Side-chain substitutions in a minibinder against a Paraclostridium protein

The starting design is a 93-residue minibinder with four helices, modelled against a putative Se/S carrier protein-like domain-containing protein from Paraclostridium. The target sequence may be one domain of that protein.

Starting design: PSEKEILKAYKKILRRQAKKLKKGVKKFRKRAKTEDPPSVKKMIKKFLNKVLDEEYAEDLEDFKDPEQQIDYLDYLANTLENAVKEAEAEENQ

Target: MNEMYIVAFNSTHHAIRTDKVLNEKDLKVTTLPTPREISSSCGISVRFLKEDMDVVVESLEENEILYHGIFKVNRVAGGQKEVTKLR

Binder helix 1 lies against the target helix that carries His13, Ile16, Asp19 and Lys20. Leu52, Tyr56, Leu76 and Leu80, from the other three binder helices, gather around target Pro33. Binder Asp53, Asp59 and Asp62 pair with basic target side chains, and helix 4 runs from target Arg36 past Ile44 to Thr12 and His13. All structures and effects described here come from computer prediction, with nothing measured. Each trial alters the working design, meaning the best-ranked binder up to that point.

1. What happens when Y10R in helix 1 is paired with Y72W in helix 4? The variant ranks far worse, and the starting design stays. Binder Tyr10 rests against target Ile16 and hydrogen-bonds to Asp19, while binder Tyr72 lies along target Arg36. Arginine brings charge to a partly nonpolar site and tryptophan adds bulk, so either could disturb the fit. The variant cannot be placed reliably on the target, which leaves the cause open.

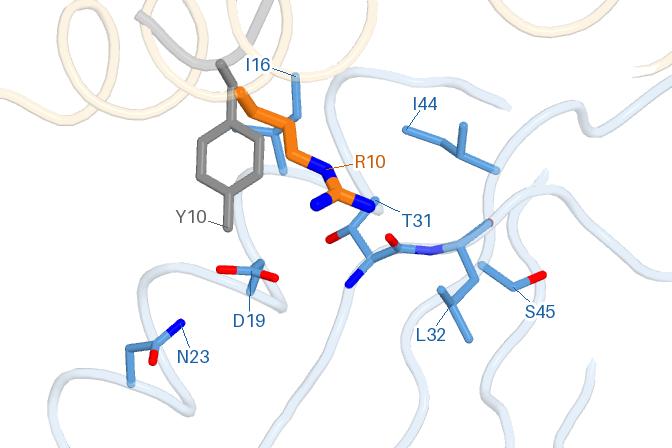
Y10R is shown with the variant laid onto the earlier pose, the old side chain in gray, the new one in orange, and target residues including Ile16 and Asp19 in blue. Each close-up shows one of several predicted models, with close polar atoms joined by dashes; the text goes by what most predictions agree on, which may be fewer bonds.

2. How does the binder fare with L52M in helix 2 and A83F in helix 4? It becomes a far poorer predicted binder, so neither substitution is kept. Binder Leu52 touches target Pro33, and binder Ala83 sits against target Ile44 while its backbone hydrogen-bonds to Thr12. Such a close approach may leave no room for a phenyl ring, but there is no dependable model of the new complex, and the methionine may also contribute.

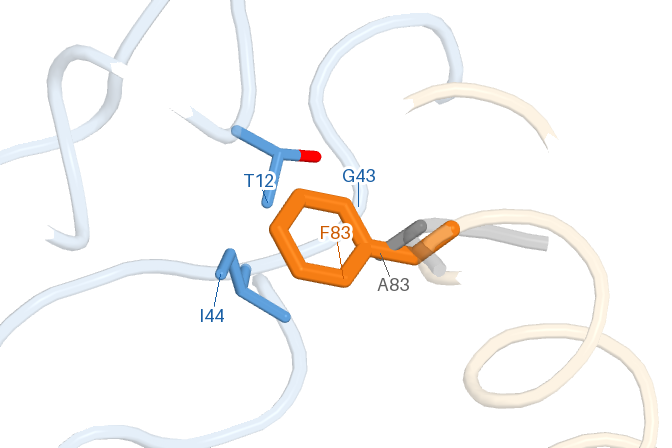
A83F is overlaid on the earlier pose beside target Thr12, Gly43 and Ile44.

3. What do E54D in helix 3 and L80K in helix 4 do? Together they are predicted to weaken binding greatly, and both are dropped. Binder Glu54 has no consistent target partner, whereas Leu80 belongs to the nonpolar group around target Pro33. Burying a charged lysine there is a plausible cause, although aspartate also suits a helix less well than glutamate. The variant's placement is too uncertain to reveal new contacts.

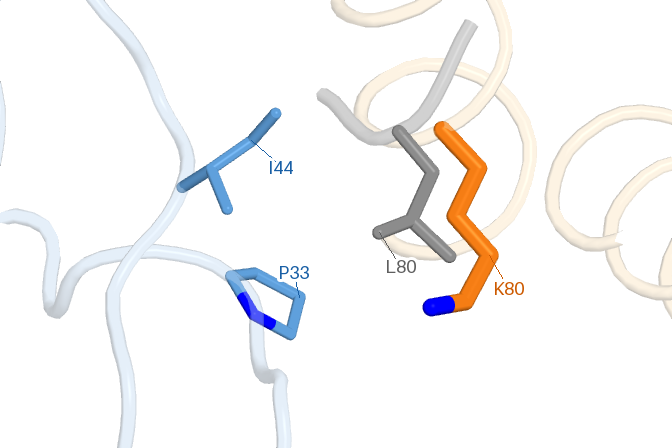
L80K appears with target Pro33 and Ile44.

4. What is the effect of Y56L in helix 3? The design ranks worse and is set aside. Binder Tyr56 reaches target Met4, Leu32 and Pro33 and hydrogen-bonds to the Pro33 backbone, while leucine keeps only the Leu32 contact. Hydrogen bonds appear from binder Glu86 to the target Thr12 backbone and from binder Glu90 to target Ser11, but they apparently cannot make up for the lost reach of the tyrosine.

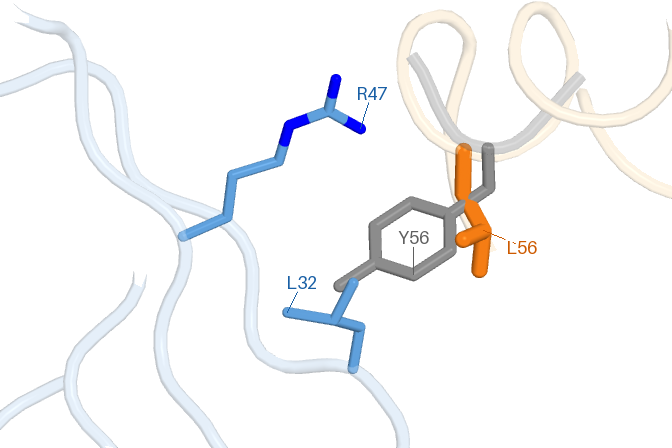
Y56L is shown near target Leu32 and Arg47, with the old binder laid onto the new pose.

5. What follows from D59Y in helix 3 with A83H in helix 4? The pair is predicted to impair binding severely and is discarded. Tyrosine cannot reproduce the salt bridges from binder Asp59 to target Arg75 and Lys81, and histidine puts a ring where binder Ala83 fits closely against target Thr12 and Ile44. No reliable bound arrangement emerges, so lost charge, crowding or both could be responsible.

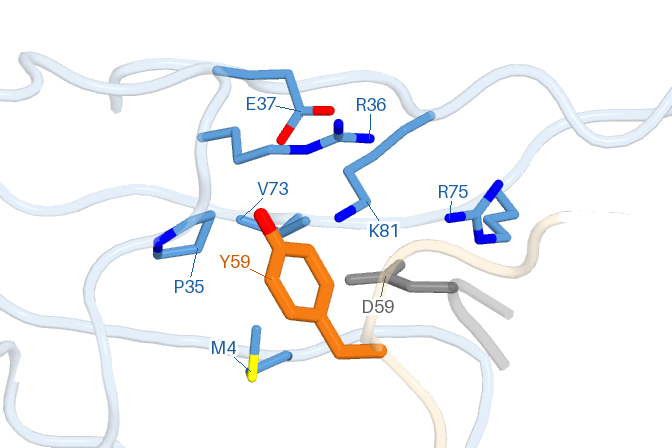
D59Y is overlaid on the earlier pose among target residues including Arg36, Arg75 and Lys81.

6. How do L7V in helix 1 and Y56F in helix 3 turn out? The result is a better predicted binder and becomes the working design. Binder Val7 touches target His13 and Ile16, as leucine does. Binder Phe56 holds on to target Leu32 and Pro33 but gives up Met4 and the hydrogen bond, which suggests that the ring matters more than the hydroxyl. Elsewhere, binder Glu86 gains a hydrogen bond to the target Thr12 backbone, and binder Glu91 settles against target His13 and hydrogen-bonds to it. This trial alone cannot divide the credit between the substitutions.

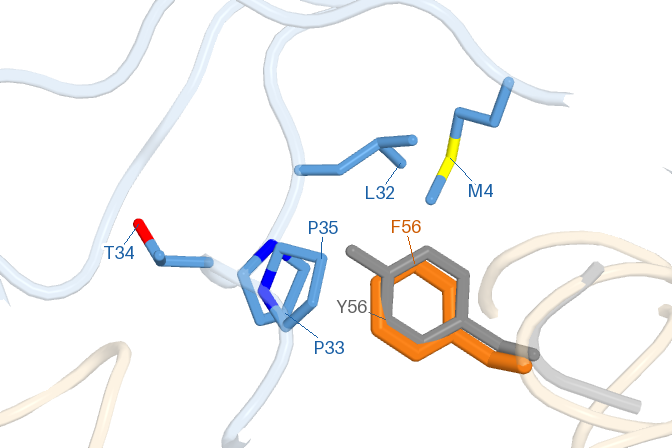
Y56F is drawn with target residues including Met4, Leu32 and Pro33.

7. What does D62N in helix 3 do? It is predicted to weaken binding, so Asp62 stays. The binder's aspartate forms salt bridges with target Arg36 and Arg75, whereas asparagine hydrogen-bonds to the backbone of target Gly79. The design also gains a backbone hydrogen bond from binder Glu55 to target Arg75 and a contact between binder Thr79 and target Pro33. Since aspartate and asparagine are nearly the same size, the missing negative charge is the likely cost.

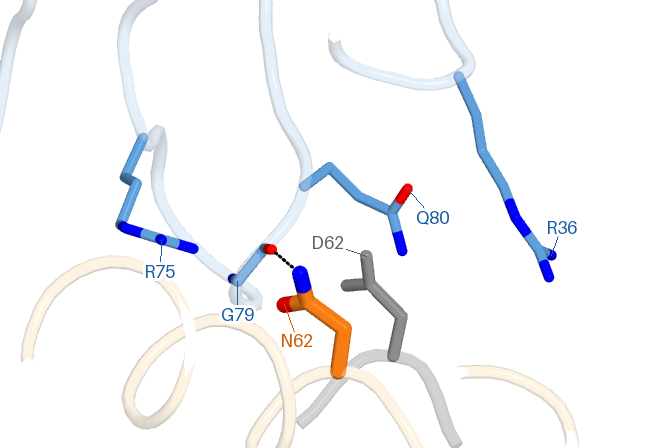
D62N appears with target Arg36, Arg75, Gly79 and Gln80.

8. Where does a variant with E55D in helix 3 and A87G in helix 4 rank? It ranks far worse, leaving the working design unchanged. Binder Glu55 contacts target Met4 and pairs with Arg47, and binder Ala87 rests on target Thr12. Aspartate shortens the acidic side chain, while glycine removes a methyl group and tends to loosen helices. Without a trustworthy model of the complex, or separate substitutions, this trial cannot tell those effects apart.

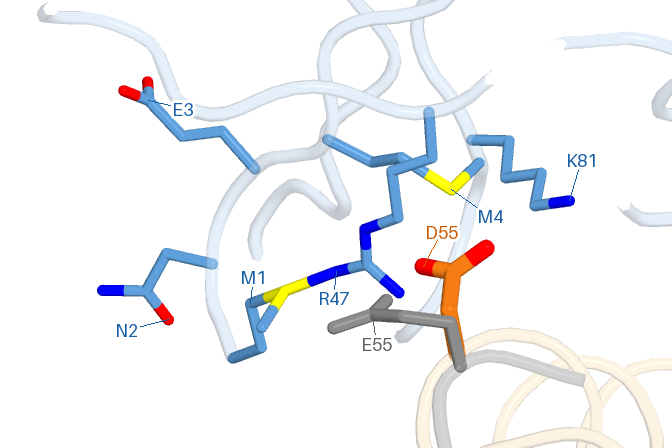
E55D is shown with target residues including Met4, Arg47 and Lys81.

9. What comes of F63M, in the loop after helix 3? Predicted binding is essentially unchanged, and Phe63 is retained. Either side chain only grazes target Arg36, consistent with a position at the rim of the interface. Binder Glu55 and Glu58 gain salt bridges to target Arg75, yet these bring no clear advantage.

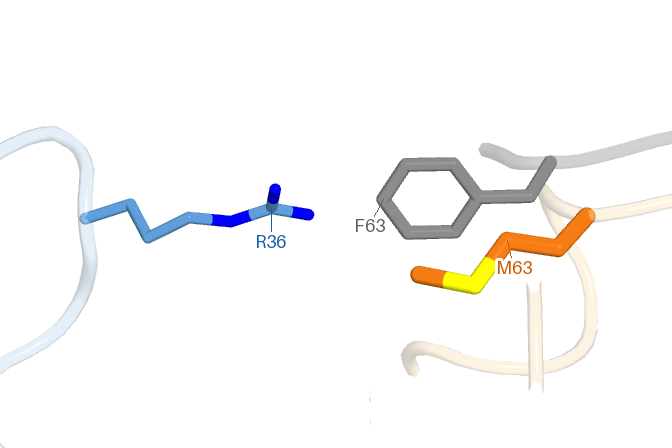
F63M is drawn beside target Arg36.

10. How does I6D in helix 1 affect the design? It gives a poorer predicted binder and is not carried forward. Binder Ile6 leans on target Lys20, and aspartate keeps that contact while adding a salt bridge. However, binder Tyr10 loses its hydrogen bond to target Asp19 as it picks up Ile44, and binder Glu91 parts from target His13. The new ion pair seems to be worth less than the surrounding contacts it disturbs.

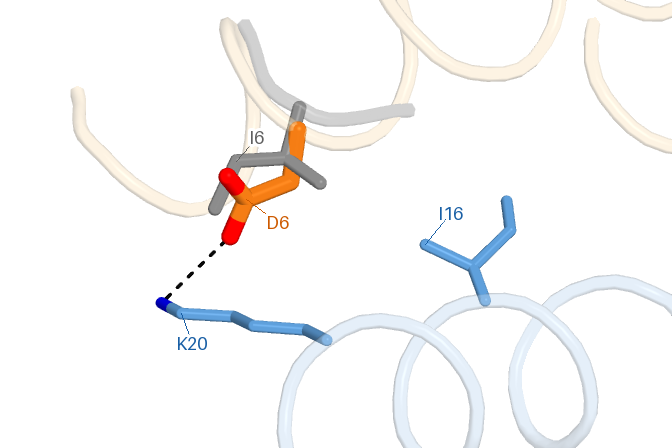
I6D appears with target Ile16 and Lys20.

11. What happens when Y10R in helix 1 comes with E91D in helix 4? The combination ranks worse, and neither is adopted. Binder Arg10 still lies against target Ile16 and Asp19, with a salt bridge replacing the tyrosine's hydrogen bond. Binder Asp91 hydrogen-bonds to target His13 but lacks the glutamate's packing there. His13 also loses touch with binder Val7, though it gains a hydrogen bond to the binder backbone at Ala87. Looser packing around that histidine may explain the decline, but either substitution could be involved.

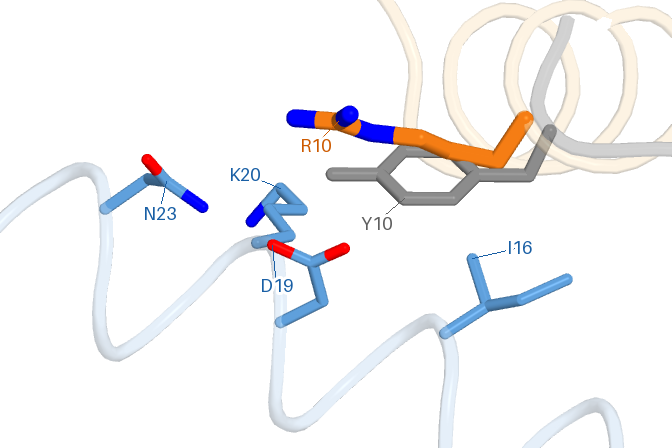
Y10R is shown with target Ile16, Asp19, Lys20 and Asn23.

12. What is the result of F47L in helix 2? It is predicted to improve binding and joins the working design. Neither phenylalanine nor leucine at this binder position makes lasting contact with the target, so the contacts do not explain the gain. One possibility is that leucine lets the binder's own helices fit together more favorably.

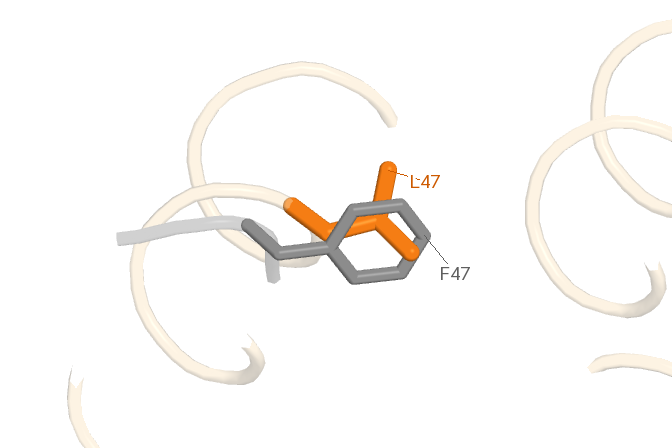
F47L is shown with no target residue near enough to draw.

13. How does E90D in helix 4 compare? It ranks worse, so Glu90 remains. The binder's glutamate hydrogen-bonds to target Ser11 and lies against His13, while aspartate scarcely reaches either. The charge is the same and the side chain is one methylene shorter, which points to length as the important property.

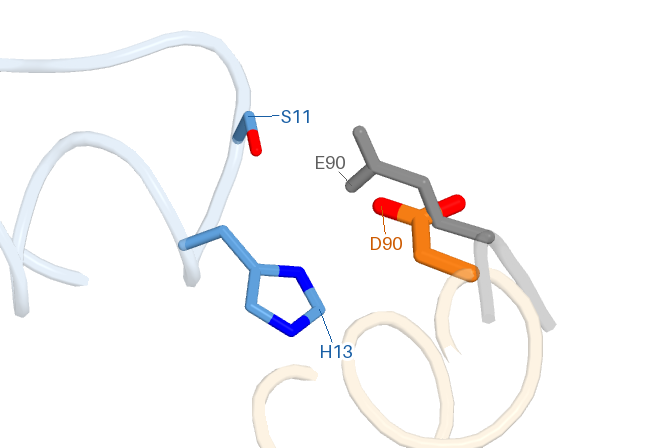
E90D appears beside target Ser11 and His13.

14. What happens when V7L restores the original residue in helix 1? The reversal is predicted to impair binding, and Val7 is kept. Both side chains meet target His13 and Ile16, but with leucine, binder Glu91 loses its hydrogen bond to His13. This isolates a benefit of valine in the current design, perhaps because the smaller residue leaves room for helix 4 to engage the histidine. The separate effect of Y56F is still unknown.

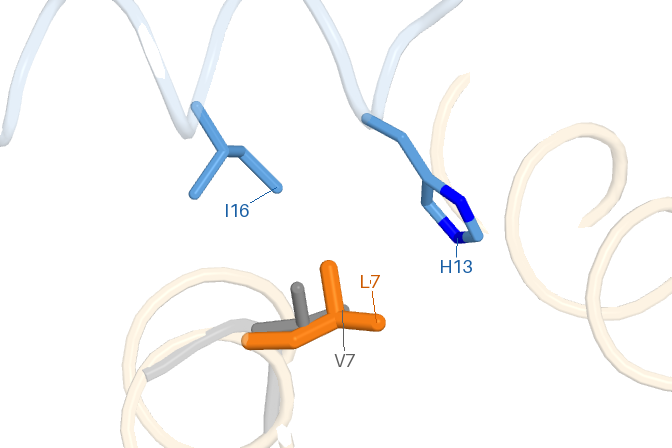
V7L is drawn with target His13 and Ile16.

15. What does E55D in helix 3 do on its own? The variant ranks about the same, and the working design keeps Glu55. In this design the binder's glutamate touches target Met4, and aspartate trades that contact for a salt bridge with target Arg47. This tolerance suggests that A87G, alone or in combination, lies behind the large drop in trial 8, although the binder has since acquired F47L.

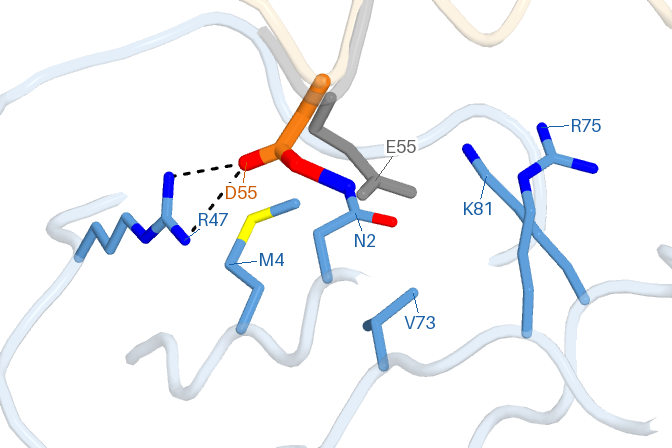
E55D is shown among target residues including Met4, Arg47 and Arg75.

16. How does the design respond to L14F in helix 1? The substitution is predicted to strengthen binding and is carried forward. Binder Leu14 reaches only target Ile44, whereas phenylalanine spans Ile16, Thr31 and Ile44. Neighboring binder Tyr10 also comes into contact with target Thr31. The broader ring probably covers this largely nonpolar patch more completely.

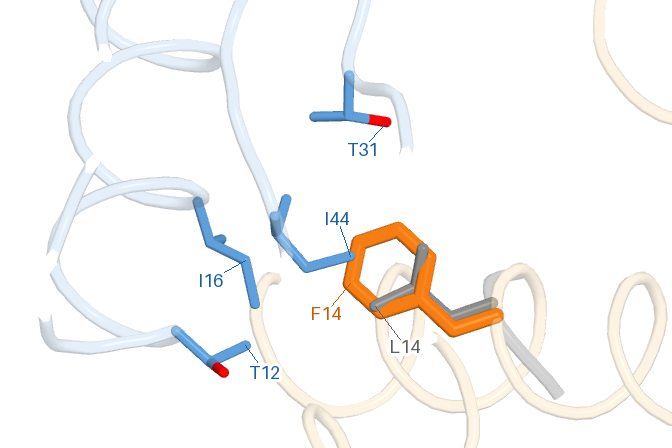
L14F appears with target Thr12, Ile16, Thr31 and Ile44.

17. What do D62G in helix 3 and A87Y in helix 4 do together? They make a far poorer predicted binder and are rejected. Binder Gly62 lacks the aspartate's salt bridges to target Arg36 and Arg75 and merely brushes Gly79. Binder Tyr87 still touches target Thr12 but loses the backbone hydrogen bond to His13, and binder Glu91 lets go of His13 too. New links from binder Glu3 to target His13 and from binder Glu55 to target Arg75 do not appear to compensate. Both lost charge and added bulk may contribute.

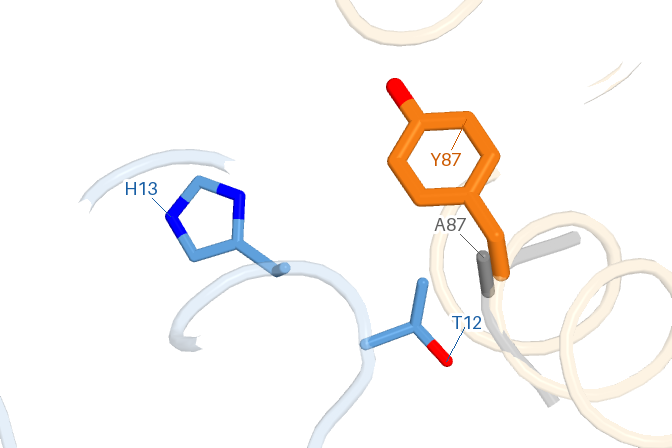
A87Y is drawn beside target Thr12 and His13.

The best design overall carries L7V, L14F, F47L and Y56F. It ranks far better than the starting design, and its interface is predicted with confidence.

Final design: PSEKEIVKAYKKIFRRQAKKLKKGVKKFRKRAKTEDPPSVKKMIKKLLNKVLDEEFAEDLEDFKDPEQQIDYLDYLANTLENAVKEAEAEENQ

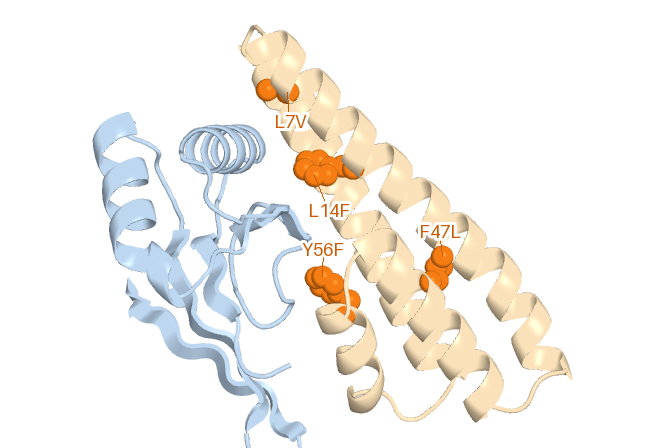
The whole final complex is shown with the target in pale blue, the binder in pale orange, and the side chains that differ from the start as orange spheres.

Against this target, the predictions favor well-fitted nonpolar side chains over two patches. Target Ile16, Thr31 and Ile44 suit an aromatic ring at binder position 14, alongside binder Tyr10 with its hydrogen bond to target Asp19. Around target Pro33, the favored binder keeps Leu52, Leu76 and Leu80, with an aromatic residue at position 56 that also covers target Leu32. Within the binder, isoleucine is preferred to aspartate at position 6, valine to leucine at 7, and leucine to phenylalanine at 47, away from the interface.

The predictions also favor acidic residues facing target Arg36, Arg47, Arg75 and Lys81. Binder Asp53, Asp59 and Asp62 supply them, with the clearest evidence for Asp62. Near target Ser11, Thr12 and His13, the favored helix 4 combines small alanines at 83 and 87 with long glutamates at 86, 90 and 91. Binder positions 55 and 63 tolerate the conservative substitutions tried.

The changes to avoid in the binder include neutralizing Asp62, shortening Glu90 and replacing the ring at 56 with leucine. Arginine at 10, lysine at 80, large rings at 83, and glycine or tyrosine at 87 also look unfavorable, though that evidence comes only from paired substitutions. An added salt bridge is no guarantee of better predicted binding, especially when packing around target His13 is lost with it.